# Recognition of a DUF4145 domain surface by a helical minibinder

The surface covered here is a largely apolar patch on a bacterial DUF4145 domain-containing protein, the target. Strands, helices and loops all contribute to it. Phenylalanine, proline, valine and leucine side chains supply most of the greasy area, while a few charged groups offer chances for salt bridges. The binder is a 67-residue minibinder that lays two helices and its chain ends over this patch.

Target sequence: MSQAEFDVFCPSCNMLVAAKVVAEGNGGFRRDAVSPLDAVDAEYHGEHYYVCLCGRCSQPFLIRQSLFGVPAEFETITDEKILYPSEKKLPLDGVPNTIKSAYDQAARSFSASLFEPCVLMCRKCLEATCRNLGAKGRDLNFKLQSLFDGGHIDSRLLNWAHEIRLIGNEAAHDPDTKVTKHDARDVLDFTEAILIYVFSLTSRFEAFRARRASDKL

Starting binder sequence: SKMAEPLREFYLRNLAIDVEDLKVMLAELEEMRRRGEGDPEEVEEDIQLVRRKIARIEEVMEQLRRM

A model of the two together, with the target as the first chain:
């Protein structure tokens, strides 16, 4: 169904307003990486975008409406986020510079519509992450398992990492490989999330736990 | 909603790929059983599990087509 307007906080008017939709676009769908054995419970995501104007002052807004679903339940969960205006956030704080540089190259490749190079660089980010954390193993597959066994990533992140590994390996070795923009976007986003979890949020969480344990002594 | 029909089509496309992947896995397990490879009880249990998963996916795909 079409959305005619959104109730948003307008920073120019400093109040809640109705923002009228003037343009919209569909952002596509993606699926979380899963074993085929778990296919009916796989999480699917979709996005729809709206350009809106404040009804009082014409302040423009970019709003993303997110869809979440699983095939077996076919349940739609909509979340709405104002993408503009918004405050900038630096999501890769704490990521080592060499790894961040590899991620930046992946992002630049994506922006240039070079989707196979994008996923290849995402695989390289993952390999560099494993090296930085001292992962053991003869290849990336075993190194990722080592990170999981060591508690650096959970089973969900391990599944994401394996999908990055597989698609990056295909892009490196199969000249007939075609990577869609949608898949490259997902792989880039998965890579970013892994980097945030492993370096940024994990460090912050461990410091939090350490403070709490020390205070209780 | 505007996204319901495209989502249904996206579900069907991905589930079809999953079914084909499971059929390959099933064929490999059936060959193992034919050759007597591995633990026979475990191989038979895996065959039955994969068959149940294929059937469940196909059931969900049929439900999605009826929407």
């Amino acid at each position: 169904m079409s959305q005619a307007e959104f109730d948003v906080f307008c920073p120019s008017c400093n109040m809640l307003v109705a923002a009228k939709v003037v343009a919209e676009g569909n952002g596509g769908f993606r699926r979380d990486a899963v074993s085929p054995l778990d296919a009916v419970d796989a999480e699917y995501h979709g996005e729809h975008y709206y350009v809106c104007l404040c009804g009082r002052c014409s302040q423009p807004f970019l709003i993303r409406q997110s869809l979440f679903g699983v095939p077996a339940e076919f349940e739609t969960i909509t979340d709405e986020k104002i993408l503009y205006p918004s405050e900038k956030k630096l999501p890769l704080d704490g990521v080592p510079n060499t790894i961040k540089s590899a991620y930046d190259q992946a992002a630049r490749s994506f922006s240039a519509s070079l989707f196979e190079p994008c996923v290849l660089m995402c695989r390289k980010c993952l390999e560099a992450t494993c090296r930085n954390l001292g992962a053991k193993g003869r290849d990336l597959n075993f190194k990722l398992q080592s990170l999981f066994d060591g508690g650096h990533i959970d089973s969900r992140l391990l599944n994401w990492a394996h999908e990055i590994r597989l698609i990056g390996n295909e892009a490196a070795h199969d000249p007939d490989t075609k990577v869609t923009k949608h898949d490259a976007r997902d792989v880039l986003d998965f890579t970013e999330a892994i980097l945030i979890y492993v370096f940024s949020l994990t460090s912050r969480f461990e410091a939090f736990r350490a403070r709490r344990a020390s205070d209780k002594l | 909603s505007k996204m319901a029909e495209p989502l249904r089509e996206f579900y069907l496309r991905n589930l079809a790929i999953d079914v084909e992947d499971l059929k390959v896995m099933l064929a490999e397990l059936e060959e193992m059983r034919r050759r007597g490879e591995g633990d026979p009880e475990e191989v038979e249990e895996d065959i039955q599990l994969v068959r149940r998963k294929i059937a469940r996916i196909e059931e969900v795909m049929e439900q999605l087509r009826r929407m």

Everything reported below, structures and binding effects alike, is a computer prediction and not a laboratory measurement.

In the starting model, binder helix 1 runs across the target's Phe29, Tyr44 and Pro71 towards Pro36, and helix 2 covers Val40 and Phe74. Each step applies one or more swaps to the current lead, the best-ranked design so far. A step that ranks better becomes the new lead; otherwise its swaps are dropped.

## Step 1: p.Leu15Val

Leu15, on binder helix 1, packs against the target's Ala39 and Pro71. The swap to valine keeps the side chain apolar but shortens it. The variant ranks worse, and the current lead stays. Val15 only grazes Ala39 and Tyr44, and nearby binder residues Tyr11, Asn14 and Ile57 each lose a target contact. The likely reason is size: valine fills less of the space beside Ala39.

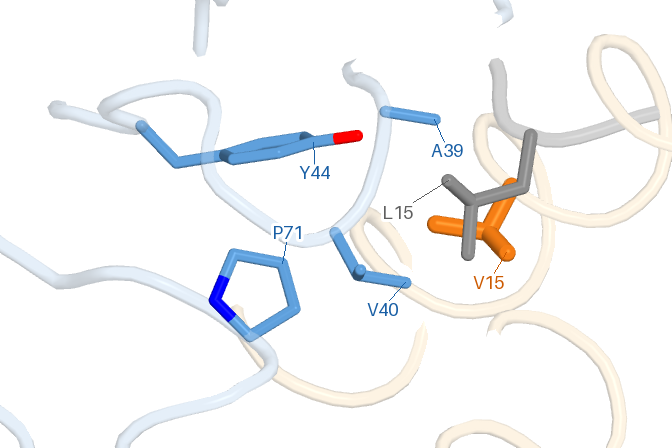
Close-up of p.Leu15Val, with the old side chain in gray, the new one in orange and target residues Ala39, Val40, Tyr44 and Pro71 in blue. These views use one predicted model apiece and draw its polar contacts as dashes; the text goes by what most predictions agree on, which may be fewer bonds.

## Step 2: p.Asp21Ile

Further along helix 1, Asp21 rests against the target's Pro36. Isoleucine replaces its negative charge with a branched apolar group. Predicted affinity is about unchanged, so the lead stands. Ile21 still touches Pro36 and nothing more, which probably explains the small effect.

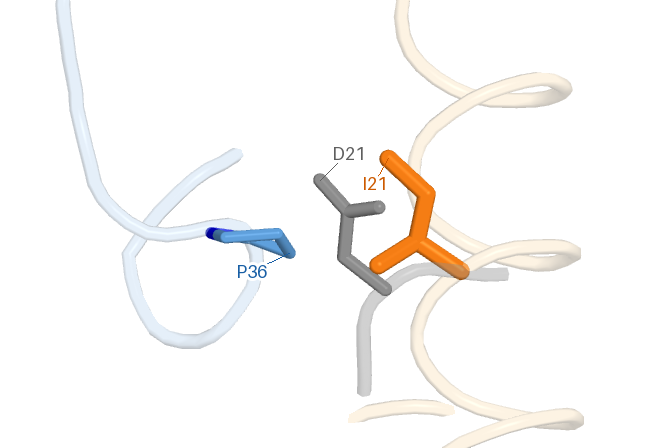
Close-up of p.Asp21Ile beside the target's Pro36.

## Step 3: p.Arg56Val

Arg56 sits on helix 2, where its long side chain lies along the target's Val40. Valine is apolar too, but much shorter and uncharged. The swap is predicted to weaken binding severely, and it is discarded. The model no longer places the binder reliably, so there are no new contacts to read. Lost reach over Val40 may contribute, though one contact hardly accounts for so large a drop.

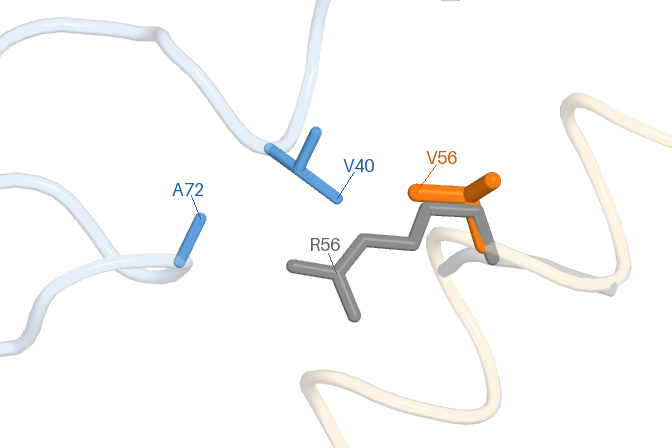
Close-up of p.Arg56Val, laid onto the earlier design's pose, with target residues Val40 and Ala72.

## Step 4: p.Tyr11Leu

Tyr11 lies mid-interface on helix 1. It packs on the target's Tyr44, Val70, Pro71 and Phe74, and its side chain hydrogen-bonds to the backbone of Val70. Leucine stays apolar but has neither ring nor hydroxyl. The variant ranks far worse, leaving the lead in place. With no dependable pose for Leu11, the contacts cannot show which missing feature matters, or whether leucine's own shape is the problem.

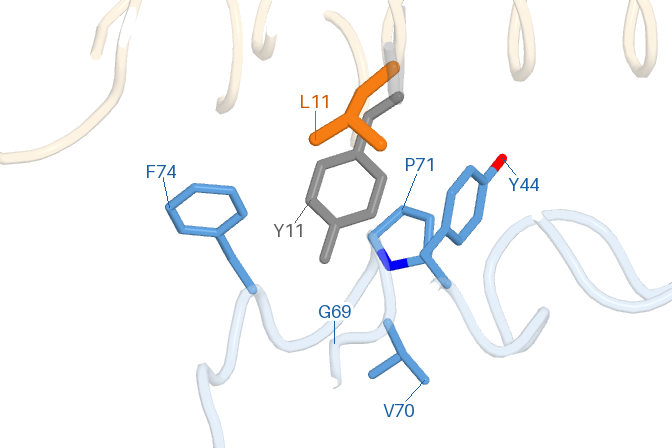
Close-up of p.Tyr11Leu, laid onto the earlier design's pose, with target residues Tyr44, Gly69, Val70, Pro71 and Phe74.

## Step 5: p.Leu7Met

One helical turn before Tyr11, Leu7 packs on the target's Phe29 and Phe74. Methionine is similar in bulk, unbranched and more flexible. The modelled interaction is about as strong as before, and the lead does not change. Met7 keeps Phe29, gives up Phe74 and reaches Tyr44, His45 and Leu67, while Tyr11 loses its hydrogen bond to Val70. One apolar side chain plausibly stands in for another here.

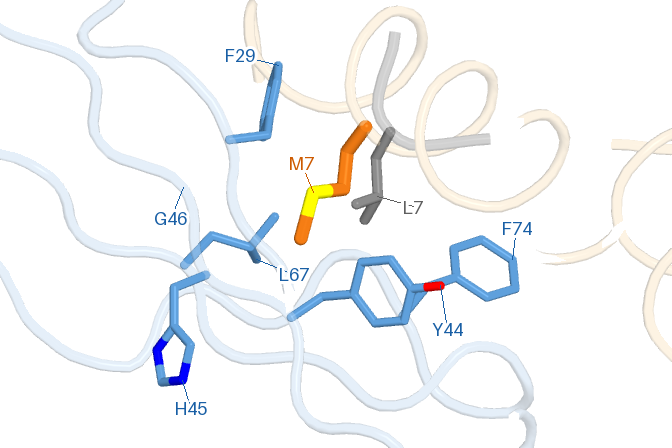
Close-up of p.Leu7Met, with target residues Phe29, Tyr44, His45, Gly46, Leu67 and Phe74.

## Step 6: p.Leu7Lys/p.Asp21Glu/p.Leu22Val

Three helix 1 residues change together: Leu7, on Phe29 and Phe74; Asp21, on Pro36; and Leu22, on the target's Pro36 and Leu37. The trio ranks worse and is not kept. Lys7 holds Phe29 and gains packing and a hydrogen bond with Thr76. Glu21 and Val22 retain their predecessors' contacts, and binder Met25 adds Pro36 and Leu37. Met3, Pro6 and Tyr11, however, each lose a contact. A charged lysine among aromatic side chains is a plausible cost, but this step cannot separate the three swaps.

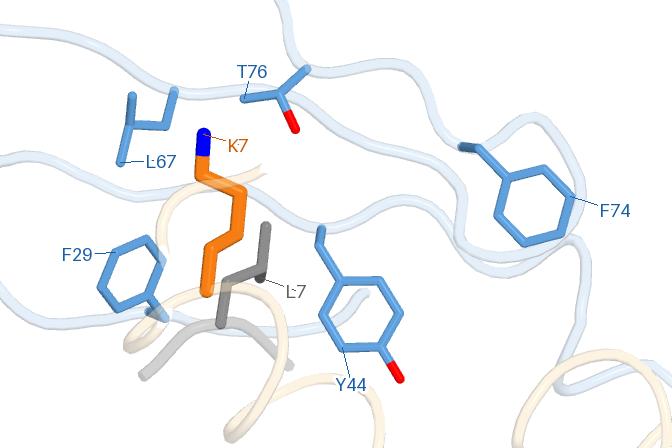
Close-up of p.Leu7Lys, with target residues Phe29, Tyr44, Leu67, Phe74 and Thr76.

## Step 7: p.Asp21Glu

Asp21, still packed on the target's Pro36 in the lead, now changes alone. Glutamate keeps the charge and adds one carbon to the side chain. Predicted affinity barely moves, and the lead remains. Glu21 touches Pro36 as before; elsewhere, Tyr11 loses its hydrogen bond and Leu15 its contact with Pro71. So conservative a change would be expected to do little.

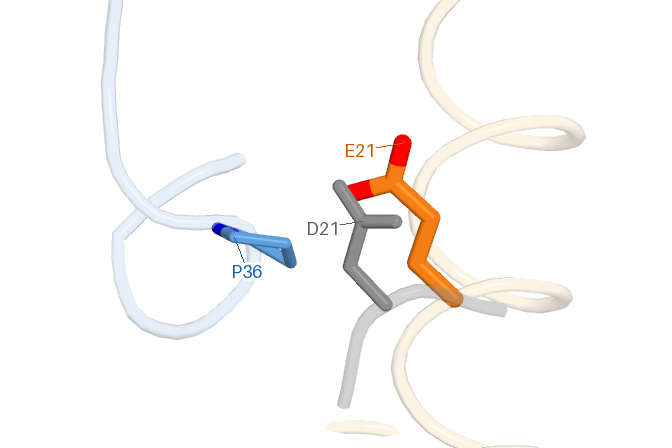
Close-up of p.Asp21Glu beside the target's Pro36.

## Step 8: p.Lys2Arg

Near the binder's start, Lys2 forms a salt bridge with the target's Glu24. Arginine carries the same positive charge on a larger head group. The variant ranks level with the lead, which is retained. Yet Arg2 settles on no lasting target contact, and binder Leu64 lets go of Phe74. The inference is that this salt bridge adds little to the modelled binding.

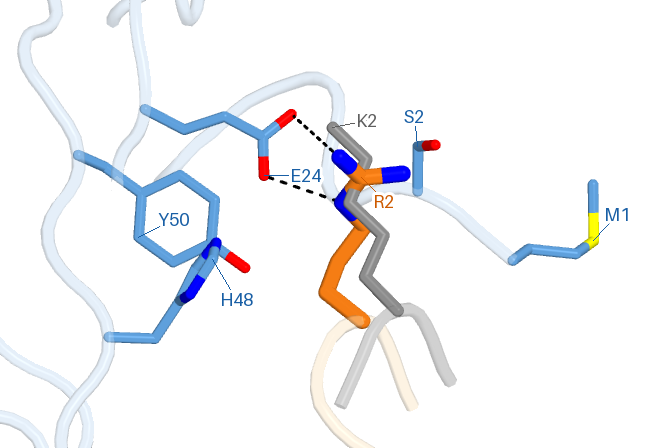
Close-up of p.Lys2Arg, with target residues Met1, Ser2, Glu24, His48 and Tyr50.

## Step 9: p.Leu7Asn

Leu7, packed on the target's Phe29 and Phe74, is replaced by asparagine, which is shorter and polar. This swap is predicted to weaken binding, and the lead is unchanged. Asn7 hydrogen-bonds to Asn26 and Glu75 and still packs on Phe29 and Glu75, but Met3 loses Phe29 and His48, and Pro6 loses Phe29. The new polar contacts apparently do not repay the lost apolar packing.

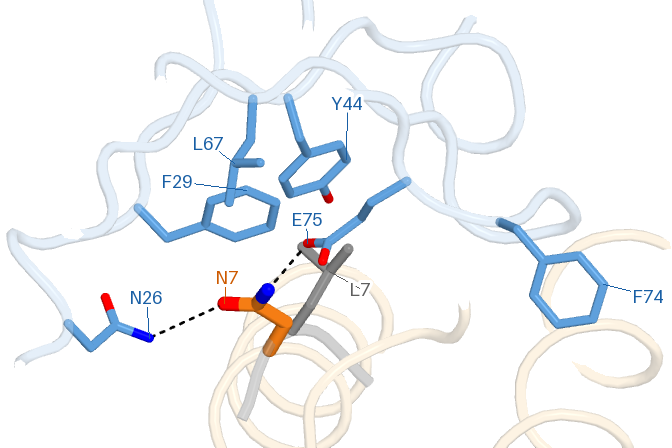
Close-up of p.Leu7Asn, with target residues Asn26, Phe29, Tyr44, Leu67, Phe74 and Glu75.

## Step 10: p.Leu7Val/p.Leu15Glu/p.Leu22Ala

Three leucines of helix 1 change at once: Leu7 on Phe29 and Phe74, Leu15 on Ala39 and Pro71, and Leu22 on Pro36 and Leu37. The modelled interaction becomes far weaker, and the trio is rejected. No trustworthy placement emerges. Two side chains shrink and a third gains a charge, all against apolar target residues; the blame cannot be divided among them.

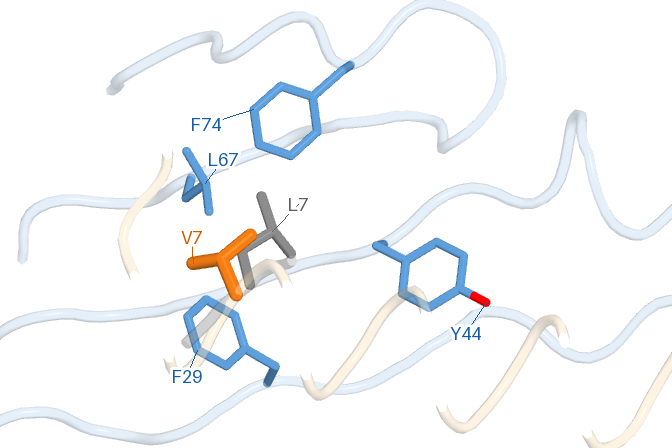
Close-up of p.Leu7Val, laid onto the earlier design's pose, with target residues Phe29, Tyr44, Leu67 and Phe74.

## Step 11: p.Met3Leu/p.Phe10His/p.Leu22Phe

Met3 packs on the target's Phe29, His48 and Leu67; Phe10 on Phe29, Arg30 and Tyr44; Leu22 on Pro36 and Leu37. The combination ranks far worse, so the lead holds. Again the binder has no reliable pose. Histidine is more polar than phenylalanine, which may hurt beside Phe29 and Tyr44, but the other two swaps could matter as much.

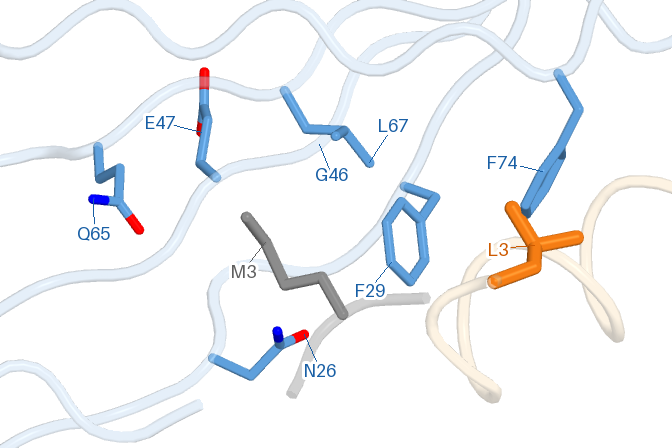
Close-up of p.Met3Leu, laid onto the earlier design's pose, with target residues Asn26, Phe29, Gly46, Glu47, Gln65, Leu67 and Phe74.

## Step 12: p.Glu5Arg/p.Tyr11Met/p.Val60Thr

In the lead, Glu5 has no steady target contact, Tyr11 has the packing and hydrogen bond described in step 4, and Val60 on helix 2 packs on the target's Val40, Pro71 and Ala72. Predicted affinity falls sharply, and none of the swaps is carried forward. The pose is again unreliable. Threonine puts a hydroxyl where valine is wholly apolar, one possible cost among three untested individually.

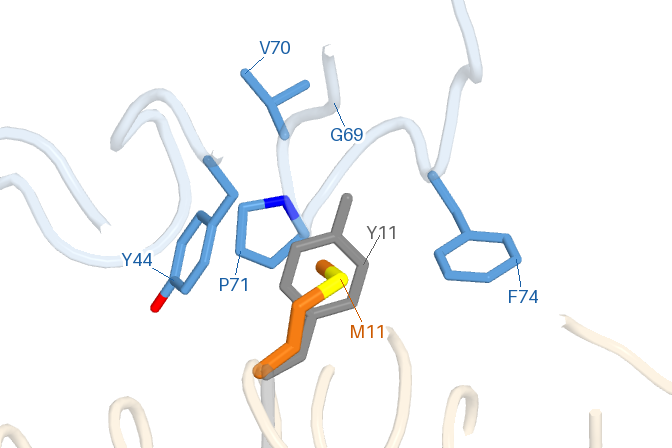
Close-up of p.Tyr11Met, laid onto the earlier design's pose, with target residues Tyr44, Gly69, Val70, Pro71 and Phe74.

## Step 13: p.Tyr11Ile

Tyr11, with its four packing partners and its bond to Val70, is replaced by isoleucine, apolar and branched close to the backbone. The swap is predicted to strengthen binding, and the design carrying Ile11 becomes the current lead. Ile11 itself touches less, only Tyr44 and Pro71. Around it, Met3 trades Phe29 and His48 for Phe74, Ala4 gains Leu67, Pro6 gains His48, and Asn14 loses Arg31. These contacts do not clearly explain the gain. Side-chain shape may separate isoleucine from leucine here.

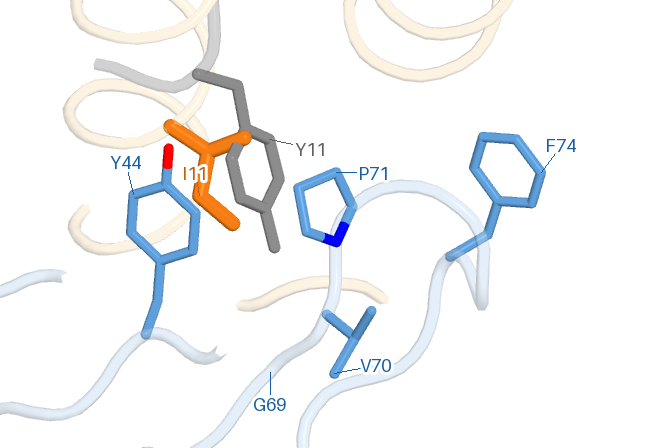
Close-up of p.Tyr11Ile, with target residues Tyr44, Gly69, Val70, Pro71 and Phe74.

## Step 14: p.Ala4Met/p.Leu22Asp/p.Val60Trp

In the new lead, Ala4 packs on the target's Leu67 and its backbone hydrogen-bonds to Thr76. Leu22 covers Pro36 and Leu37, and Val60 packs on Val40, Pro71 and Phe74. With all three changed, the variant ranks far worse, and the Ile11 design stays in front. The predicted placement is lost. Two bulkier side chains and a new charge against apolar residues could each disturb the fit, but nothing isolates them.

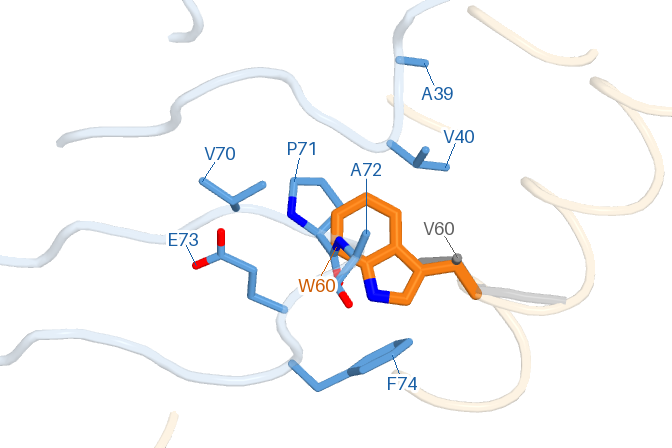
Close-up of p.Val60Trp, laid onto the earlier design's pose, with target residues Ala39, Val40, Val70, Pro71, Ala72, Glu73 and Phe74.

## Step 15: p.Glu5Arg/p.Ala16Pro/p.Asp21Ile

Glu5 now packs on the target's Ser2, Ala16 touches nothing on the target, and Asp21 rests on Pro36. The trio ranks better, and all three swaps join Ile11 in the lead. Arg5 keeps Ser2 and adds a salt bridge with Glu24; Pro16 remains without contact, and Ile21 stays on Pro36. Elsewhere, Lys2 gains a backbone hydrogen bond with Thr76, Pro6 gains Leu67, Leu7 gains Tyr44, and Leu15 loses Pro71. Opposite charges at Arg5 and Glu24 offer a plausible reason, though the share of each swap is unknown.

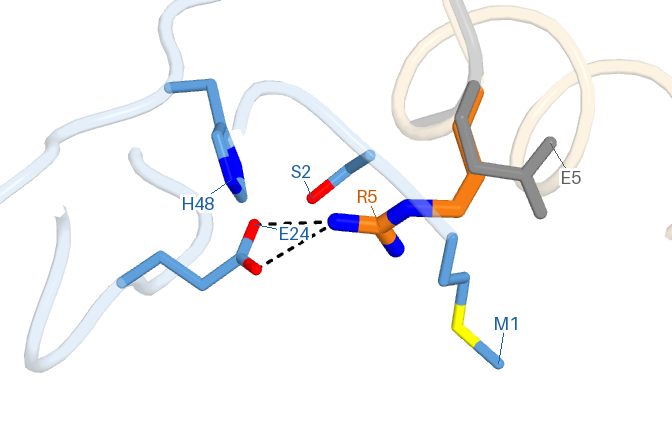
Close-up of p.Glu5Arg, with target residues Met1, Ser2, Glu24 and His48.

## The resulting design

The best-ranked design is the one from step 15. It differs from the start by p.Glu5Arg/p.Tyr11Ile/p.Ala16Pro/p.Asp21Ile, and its modelled interaction is far stronger than the starting design's.

Final binder sequence: SKMARPLREFILRNLPIDVEILKVMLAELEEMRRRGEGDPEEVEEDIQLVRRKIARIEEVMEQLRRM

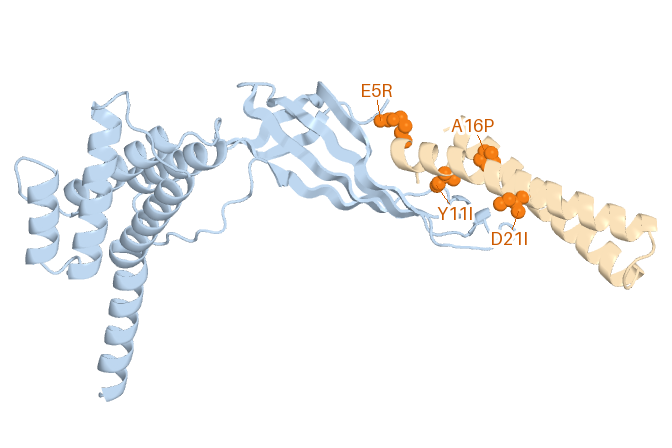
The whole final complex, with the target in pale blue, the binder in pale orange and the side chains that differ from the start as orange spheres.

## What this target wants from a binder

The predictions favor an apolar helix 1 face. Position 7 needs a leucine or methionine against Phe29; asparagine costs affinity even with new hydrogen bonds, and lysine appears only in a losing trio. Position 15 favors leucine over the shorter valine beside Ala39. Position 11 is sensitive to shape as well as polarity: isoleucine ranks above tyrosine, leucine fails, and methionine fails in company.

On helix 2, Arg56 is best kept over Val40, at least in preference to valine. Val60 is a sensible default, since threonine and tryptophan there occur only in failed combinations. The same caution covers Met3, Phe10 and Leu22, whose replacements were never tried alone.

At the edges, an arginine at position 5 can pair with Glu24, but its benefit is unproven because it came with two other swaps. Pro16 shares that doubt. Positions 2 and 21 are tolerant: arginine at 2, and glutamate or isoleucine at 21, change little by themselves. Asp18, never varied, keeps its salt bridge with Arg31 in the best design.

What the predictions advise against is trading apolar packing at position 7 for polar contacts, shortening Leu15, or assuming that similar apolar side chains are interchangeable at position 11.